# Editing an antibody against a cupin barrel protein

The target was a Cupin 2 conserved barrel domain-containing protein from Dikarya.

Target sequence: MLINVSEFTSQSTDDQSSDSSIMSFRNEYEEQVRAWGFGRVVTWSDSPNTHYPPHSHAALTTHLIIEGSMTLWYPQEDDNQKQVYGVGSRIDVDAGRVHEVMIGGSGCTMVIGE

Starting antibody Fv, with heavy (HC) and light (LC) chains each numbered sequentially: VH: QVQLQESGPGLVKPSETLSLTCTVSGFSLGGYLSHWVRQAPGKGLEWLGVISPSGRTSYNTPFTSRLTISVDTSKNQFSLKLSSVTAADTAVYYCARPDFNGNLHWGQGTLVTVSS VL: EIVLTQSPDFQSVTPKEKVTITCRASQSVDEALHWYQQKPDQSPKLLIKHASNLQSGIPSRFSGSGSGTDFTLTINSLEAEDAATYYCQQTLGIRLTFGQGTKLEIK

Computed backbone of the complex, before any changes:
């Protein structure tokens, strides 16, 4: 399943204060991504070990990891080394750049901006 | 470049409230959450809690009844209050903020001694 | 909540020896584990990100390995300046979770 920010309006924004919930800080993360200049912003969580085969997006996309980890690489480029990203990482993917993703064994929650 | 500096009294009497302020300066593209961490003499690092710019907090479970973290964004400051202190609360207190490269920026730390 | 348990708590070591410090997580953290060095009266200093990524300016005698629940920090030939306390820290969530620390002293 590909990450797609066009589904933003289907996400619940009700952030009930739970001391263990990553969603209690969602608004702050989303505002940060908006402050970076992205107009479409969504918080997205992936299940453990989800694999996204090679794909691209029509626009520059950013990914701010707020929980978990993912591995991203560019399988069609000469430098195709896999890179692990965790909490606090911002990952930008240029429009049209083909990339591949493996979600970590603990899942990954990220704020995506386009 | 982000810099953090803790300030506050170095001596607090038992049963009183420990109060510290962290002042943040410099430019950072990434930092938005602010943490307090402490380290008792000869002991390990202990996370106390975190606050967002909007004032939303999360506290380490042992401290939920005694700890209040607050923020004043107009002064680039965030603060710690720990009530009903005992000698077990003697520690070096650090403020810390992550950036968006995965790095955690630490203050220099300030020793707070709880003693009669 | 994830608990990080380091071993050993303390080790007295001879210069030039190989030193191994372990960190065990109570549940899998993938590669989302960092190693810090802390010398007396100093703030912690990041050595290794994401289990194995050595940070700029850190001597190559330091290395890290592991994934899942079992992680290792290795100092291949100990120098006197490496006497310090070492902490692992997991990075899967918002809270800062540290191991209890491993203190290295020079014999």
């Amino acid at each position: 399943m590909l990450i797609n920010v066009s589904e933003f309006t289907s996400q619940s924004t009700d952030d009930q204060s739970s001391d263990s919930s990553i969603m209690s800080f969602r608004n702050e993360y989303e505002e940060q991504v908006r402050a970076w200049g992205f107009g479409r912003v969504v918080t997205w969580s992936d299940s453990p070990n989800t694999h996204y085969p090679p794909h691209s997006h029509a626009a520059l996309t950013t990914h701010l990891i707020i929980e978990g980890s993912m591995t991203l690489w560019y399988p069609q480029e000469d430098d195709n080394q896999k890179q692990v990203y965790g909490v606090g990482s911002r990952i930008d993917v240029d429009a049209g750049r083909v990339h591949e993703v493996m979600i970590g064994g603990s899942g990954c929650t990220m704020v995506i901006g386009e | 470049q982000v810099q953090l500096q803790e300030s506050g009294p170095g001596l607090v009497k038992p049963s009183e409230t420990l109060s510290l302020t962290c002042t943040v300066s410099g430019f950072s593209l990434g930092g938005y959450l602010s943490h307090w961490v402490r380290q008792a003499p000869g002991k390990g690092l202990e996370w106390l809690g975190v606050i967002s710019p909007s004032g939303r907090t999360s506290y380490n479970t042992p401290f939920t009844s005694r700890l209040t973290i607050s923020v004043d964004t107009s002064k680039n400051q965030f603060s710690l209050k720990l009530s009903s202190v005992t000698a077990a609360d003697t520690a070096v207190y650090y403020c810390a903020r992550p950036d968006f490269n995965g790095n955690l920026h630490w203050g220099q730390g300030t020793l707070v001694t709880v003693s009669s | 909540e994830i608990v990080l348990t380091q071993s050993p708590d303390f080790q007295s070591v001879t210069p030039k020896e190989k030193v191994t410090i372990t960190c065990r997580a109570s549940q899998s953290v993938d590669e989302a584990l960092h190693w810090y060095q802390q010398k007396p009266d100093q703030s912690p200093k990041l050595l290794i990100k994401h289990a194995s990524n050595l940070q700029s300016g850190i001597p190559s005698r330091f290395s890290g390995s592991g994934s899942g629940t079992d992680f290792t920090l290795t100092i291949n030939s100990l120098e006197a300046e490496d006497a310090a306390t070492y902490y692992c820290q997991q990075t899967l969530g918002i809270r800062l979770t540290f191991g209890q620390g491993t203190k290295l002293e020079i014999k």

All structures and binding effects described here were computed, and none was measured.

## Round 1: HC F100E

HC F100, in CDR-H3, rested against target Q32, W36 and L64. When it became glutamate, computed binding went down, and the model found no reliable pose. A charged carboxylate was probably a poor substitute for an aromatic ring beside tryptophan and leucine.

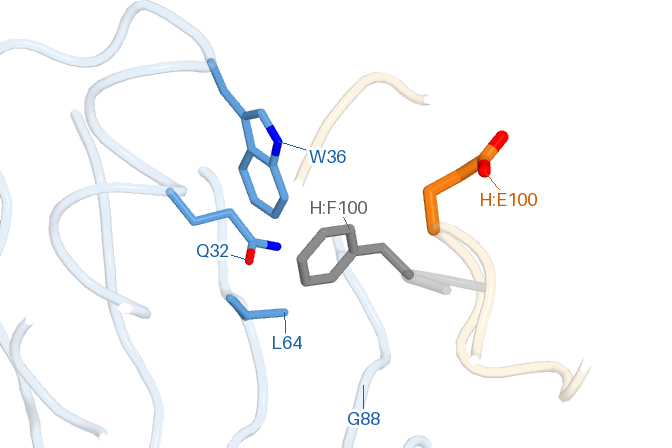
HC F100E, with the old side chain in gray, the new one in orange, and target Q32, W36, L64 and G88 in blue. In every panel, a dashed line is a polar contact in that particular model; the text follows the consensus of the predictions, so the two can differ.

## Round 2: HC F100I

The same ring, with its contacts to target Q32, W36 and L64, was next exchanged for isoleucine. This variant underperformed the baseline in silico and could not be placed with confidence. Isoleucine is nonpolar but shorter and branched, which suggested that hydrophobicity alone could not replace the ring.

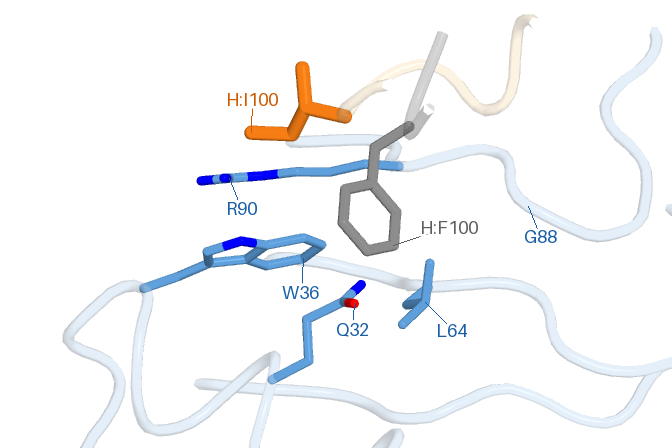
HC F100I among target Q32, W36, L64, G88 and R90.

## Round 3: HC L29D

In CDR-H1, HC L29 grazed target Q32 and W36 before being changed to aspartate. The modelled interface improved, and the variant became the baseline. The aspartate kept only a faint contact with target Q32, so the contacts did not explain the gain.

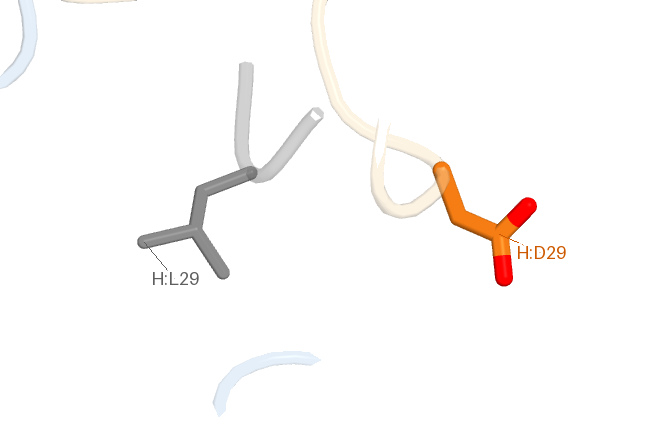
HC L29D, with the old binder laid onto the new pose and no target residue near enough to draw.

## Round 4: HC D99L

HC D99, a CDR-H3 residue just within reach of target G88, was replaced by leucine. The edit was predicted to weaken binding. Leucine made the same marginal contact, but neighboring HC F100 lost its packing against target Q32 and L64. The aspartate may have helped shape the loop that presented the ring.

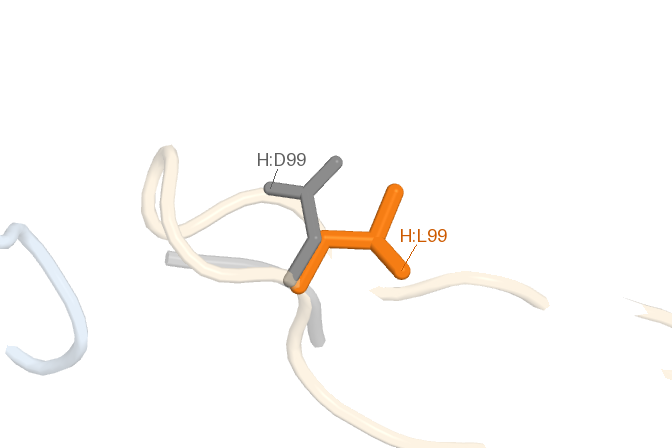
HC D99L, with no target residue close enough to be shown.

## Round 5: HC S54K

HC S54, in CDR-H2, hydrogen-bonded to and lay against E28 on a target helix. With lysine there, computed binding went up, and the edit was carried forward. The lysine still leaned on target E28 and bonded to it through its own backbone. Its long, positive side chain plausibly suited the acidic patch of target E28 and E31.

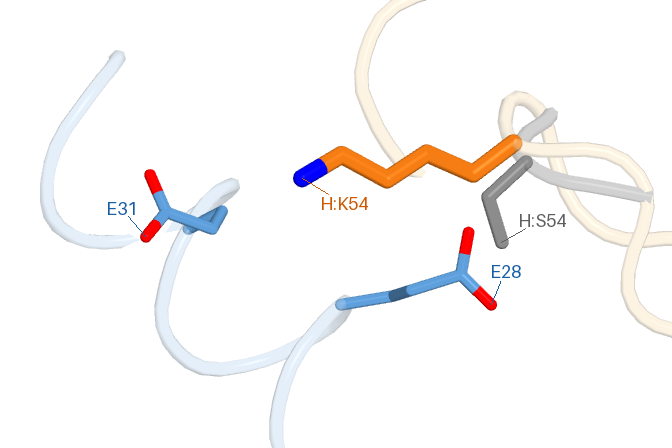
HC S54K beside target E28 and E31.

## Round 6: HC K54N

That lysine, with its packing and backbone bond to target E28, was then changed to asparagine. The modelled interface deteriorated sharply, so lysine stayed.

Asparagine scarcely reached target E28. HC Y32 and R56 picked up packing against the helix, but distant LC L92 lost its backbone bond to target G68. A shorter, neutral side chain may have loosened the hold on the acidic patch and let the antibody shift.

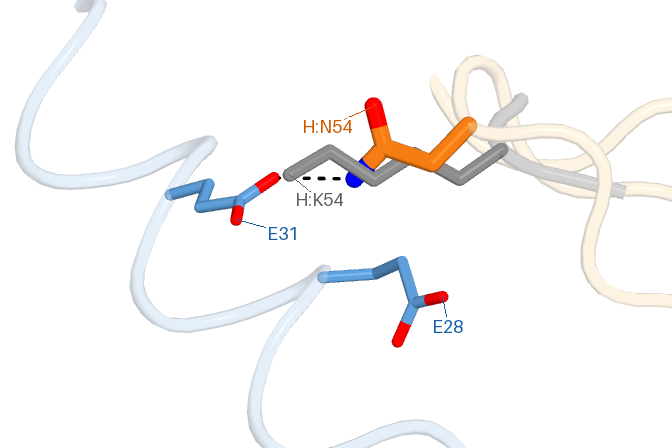
HC K54N beside target E28 and E31.

## Round 7: LC D30H

LC D30, in CDR-L1, sat against target loop residues G105 and S106, hydrogen-bonding to both backbones and to the serine side chain. Histidine in its place was predicted to weaken binding greatly.

The packing survived, but those hydrogen bonds vanished, and a new one from LC E31 to target S69 did not compensate. A compact carboxylate accepts bonds from backbone amides and hydroxyls well, a role histidine apparently could not fill here.

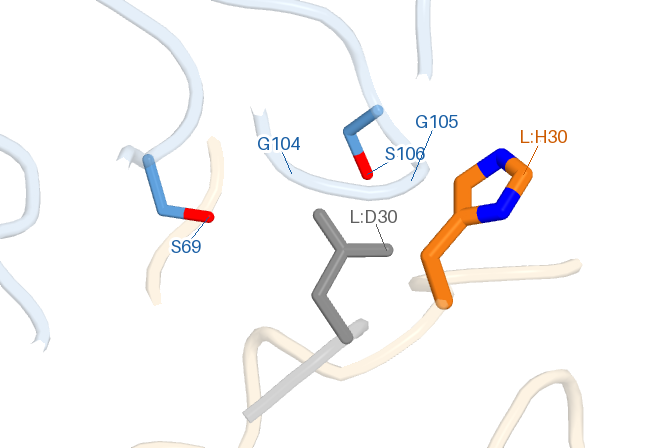
LC D30H with target S69, G104, G105 and S106.

## Round 8: LC G93N

LC G93, in CDR-L3, lightly touched target I22, I66 and V87. Changing it to asparagine left computed binding about the same, and the baseline kept glycine. Asparagine brushed only target V87, while LC L92 gained packing against target S106, changes that seemingly added up to little.

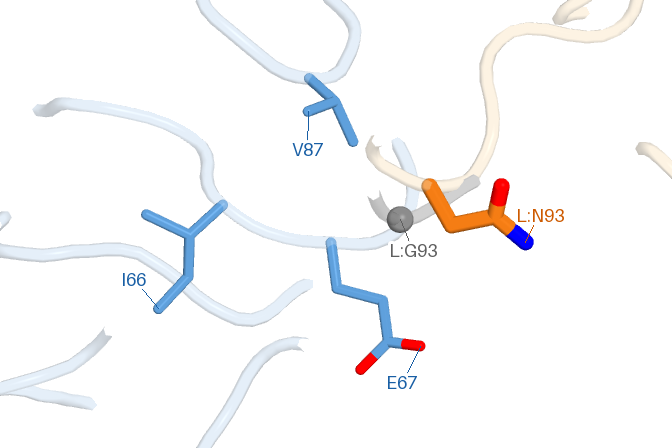
LC G93N near target I66, E67 and V87.

## Round 9: HC F100M

In the current baseline, HC F100 nestled against target Q32, W36 and L64 and shared a backbone hydrogen bond with target R90. A methionine variant underperformed by a wide margin in silico, and its pose was uncertain. Taken with glutamate and isoleucine, this pointed to a site that favored a flat, rigid aromatic ring.

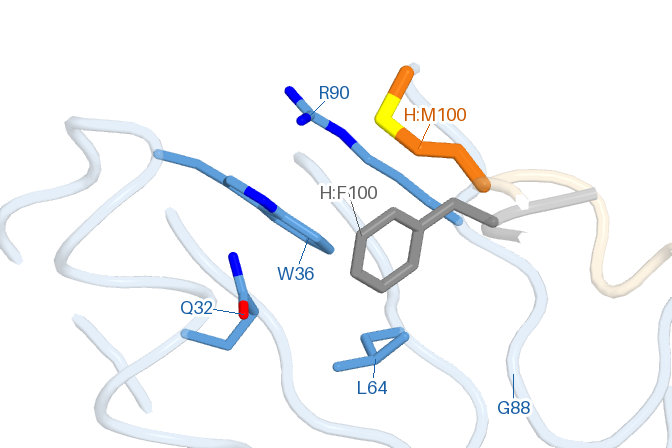
HC F100M among target Q32, W36, L64, G88 and R90.

## Round 10: HC S52R

HC S52, in CDR-H2, lay against target F25 and hydrogen-bonded to target E28. On its replacement by arginine, computed binding fell steeply, and no dependable pose emerged. Despite the negative charge nearby, arginine was probably too bulky for the space that serine occupied.

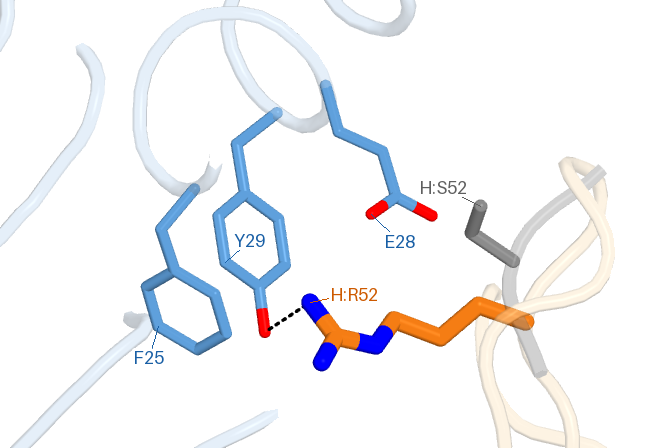
HC S52R with target F25, E28 and Y29.

## Round 11: HC G102N

HC G102, in CDR-H3, skimmed target V87, G88 and S89 and was changed to asparagine. The modelled interface deteriorated.

This happened even though asparagine hydrogen-bonded to target S89 and the backbone of target V87, and HC Y32 gained a bond to the backbone of target Y29. The contacts did not account for the loss, though the loop may have needed glycine's flexibility.

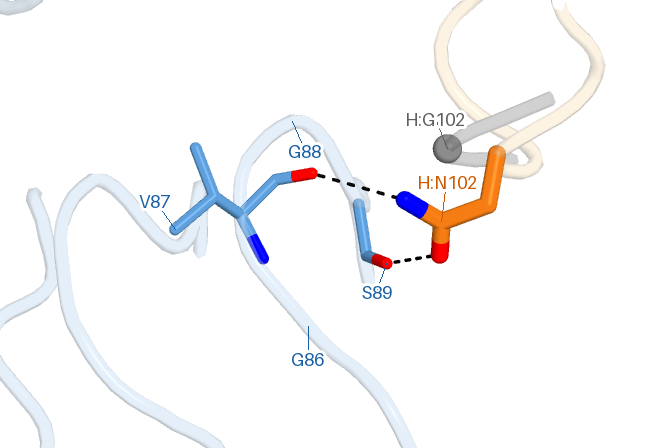
HC G102N alongside target G86, V87, G88 and S89.

## Round 12: HC P53L

HC P53, in CDR-H2, made only glancing contact with target E28. Leucine there was predicted to weaken binding substantially. It found no stable target contact, although HC R56 gained a salt bridge to target E28. Proline's rigidity had perhaps kept the flanking HC S52 and K54 in position.

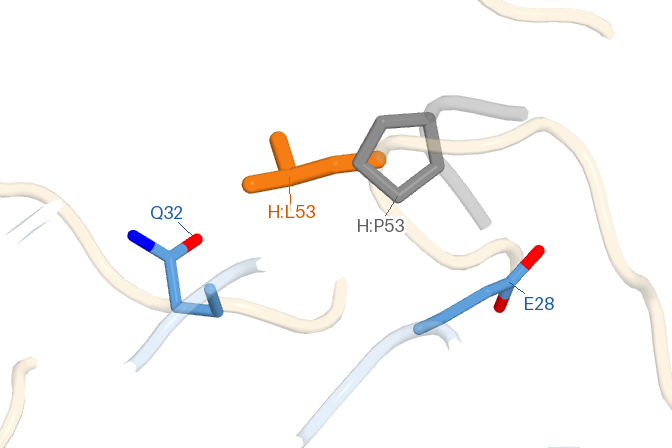
HC P53L near target E28 and Q32.

## Round 13: HC Y32L

HC Y32, in CDR-H1, had rested on target Y29 at the start but had no consistent target contact in the current baseline. Its leucine variant outperformed that baseline in silico and replaced it.

Leucine just reached target Q32, and LC L92 gained packing against target S106. The smaller side chain may have fitted beside the helix more easily, though such sparse contacts left the reason uncertain.

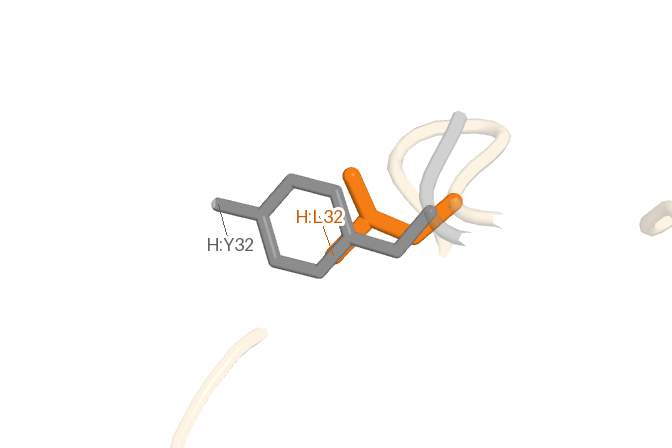
HC Y32L, with no target residue within drawing distance.

## Round 14: HC P98L

HC P98, in CDR-H3, had no lasting contact with the target and was changed to leucine. Computed binding went up, and the edit joined the baseline.

Leucine settled against target V87 and G88, and the backbone of HC N101 gained a hydrogen bond to target S89. These additions likely outweighed the packing lost between HC L33 and target Y29 and between HC S58 and target F25.

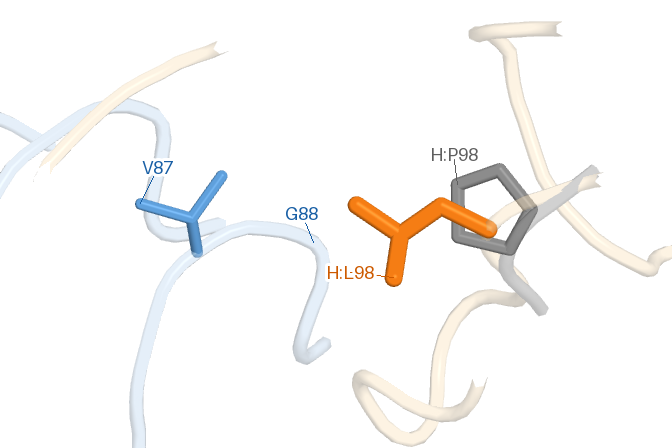
HC P98L with target V87 and G88.

## Round 15: HC S58N

HC S58, in CDR-H2, now only brushed target S20. An asparagine variant performed about level with the baseline in silico and was not kept. It made a similarly faint contact with target S21, apparently trading one marginal interaction for another.

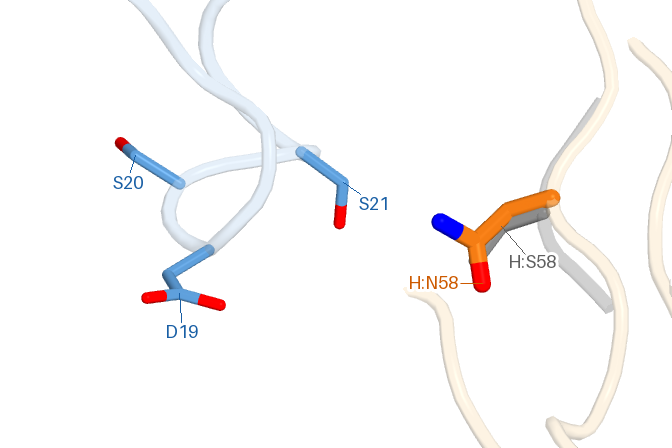
HC S58N near target D19, S20 and S21.

## Round 16: LC L92F

LC L92, in CDR-L3, shared a backbone hydrogen bond with target G68 and pressed against target S106. With phenylalanine there, the modelled interface deteriorated markedly. Both contacts persisted and the ring added packing against target G68, so the contacts offered no explanation. The extra bulk may have strained the fit between the loops.

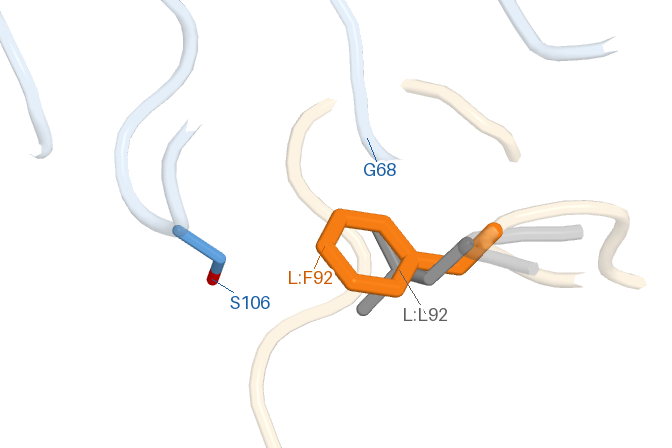
LC L92F with target G68 and S106.

## Round 17: HC S58R

HC S58, still in slight contact with target S20, was changed to arginine. Computed binding was essentially unchanged, and serine stayed. Arginine hydrogen-bonded to target S24 and the backbone of target S18, while HC L32 gained packing against target E28. At the interface's edge, such bonds may have only repaid the cost of ordering a long side chain.

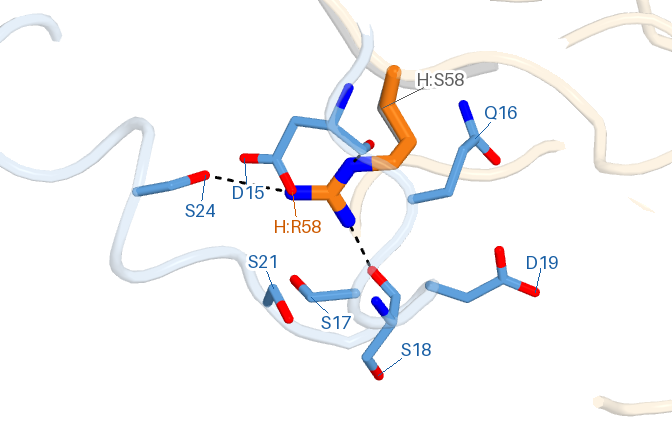
HC S58R, with the old binder laid onto the new pose, near target residues including S18, D19, S21 and S24.

## The resulting design

The best design was the baseline from round 14, carrying HC L29D, Y32L, S54K and P98L with an unchanged LC. It far outperformed the start in silico, and its interface was predicted with confidence. In its final model, HC K54 also formed a salt bridge with target E31, and HC L32 lay against target Y29 and Q32.

Final sequences: VH: QVQLQESGPGLVKPSETLSLTCTVSGFSDGGLLSHWVRQAPGKGLEWLGVISPKGRTSYNTPFTSRLTISVDTSKNQFSLKLSSVTAADTAVYYCARLDFNGNLHWGQGTLVTVSS VL: EIVLTQSPDFQSVTPKEKVTITCRASQSVDEALHWYQQKPDQSPKLLIKHASNLQSGIPSRFSGSGSGTDFTLTINSLEAEDAATYYCQQTLGIRLTFGQGTKLEIK

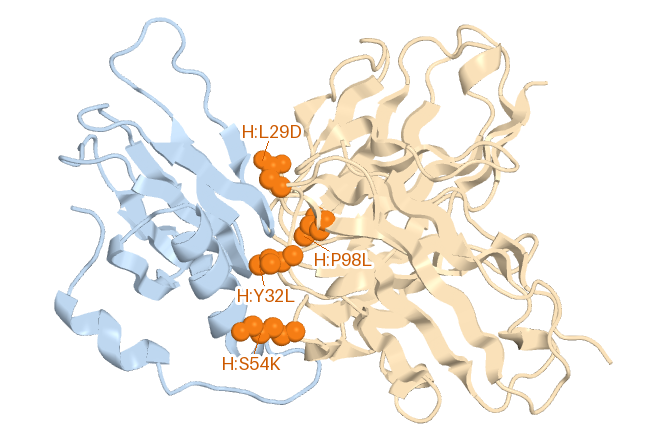
The whole final complex, with the target in pale blue, the binder in pale orange and side chains that differ from the start as orange spheres.

## What this target wants from a binder

In CDR-H3, the predictions favored an aromatic ring at HC 100, where phenylalanine met target Q32, W36 and L64, and a nonpolar leucine at HC 98 against target V87 and G88.

Along the target's helical face, they favored a small hydrogen-bonding serine at HC 52 and a positive lysine at HC 54, near target E28 and E31. Leucine at HC 32 and aspartate at HC 29 were also preferred, for less clear reasons. HC L33, HC R56 and LC I94 covered target F25, but were never varied.

On the LC, the models preferred aspartate at position 30 for bonding to target G105 and S106, and leucine over phenylalanine at position 92.

The predictions argued against non-aromatic replacements for HC F100, against extra bulk at HC 52 or LC 92, and against disturbing HC P53, D99 or G102, which hardly touched the target but may have shaped their loops. Added hydrogen bonds alone, as at HC 58 and 102, were not enough to raise computed binding.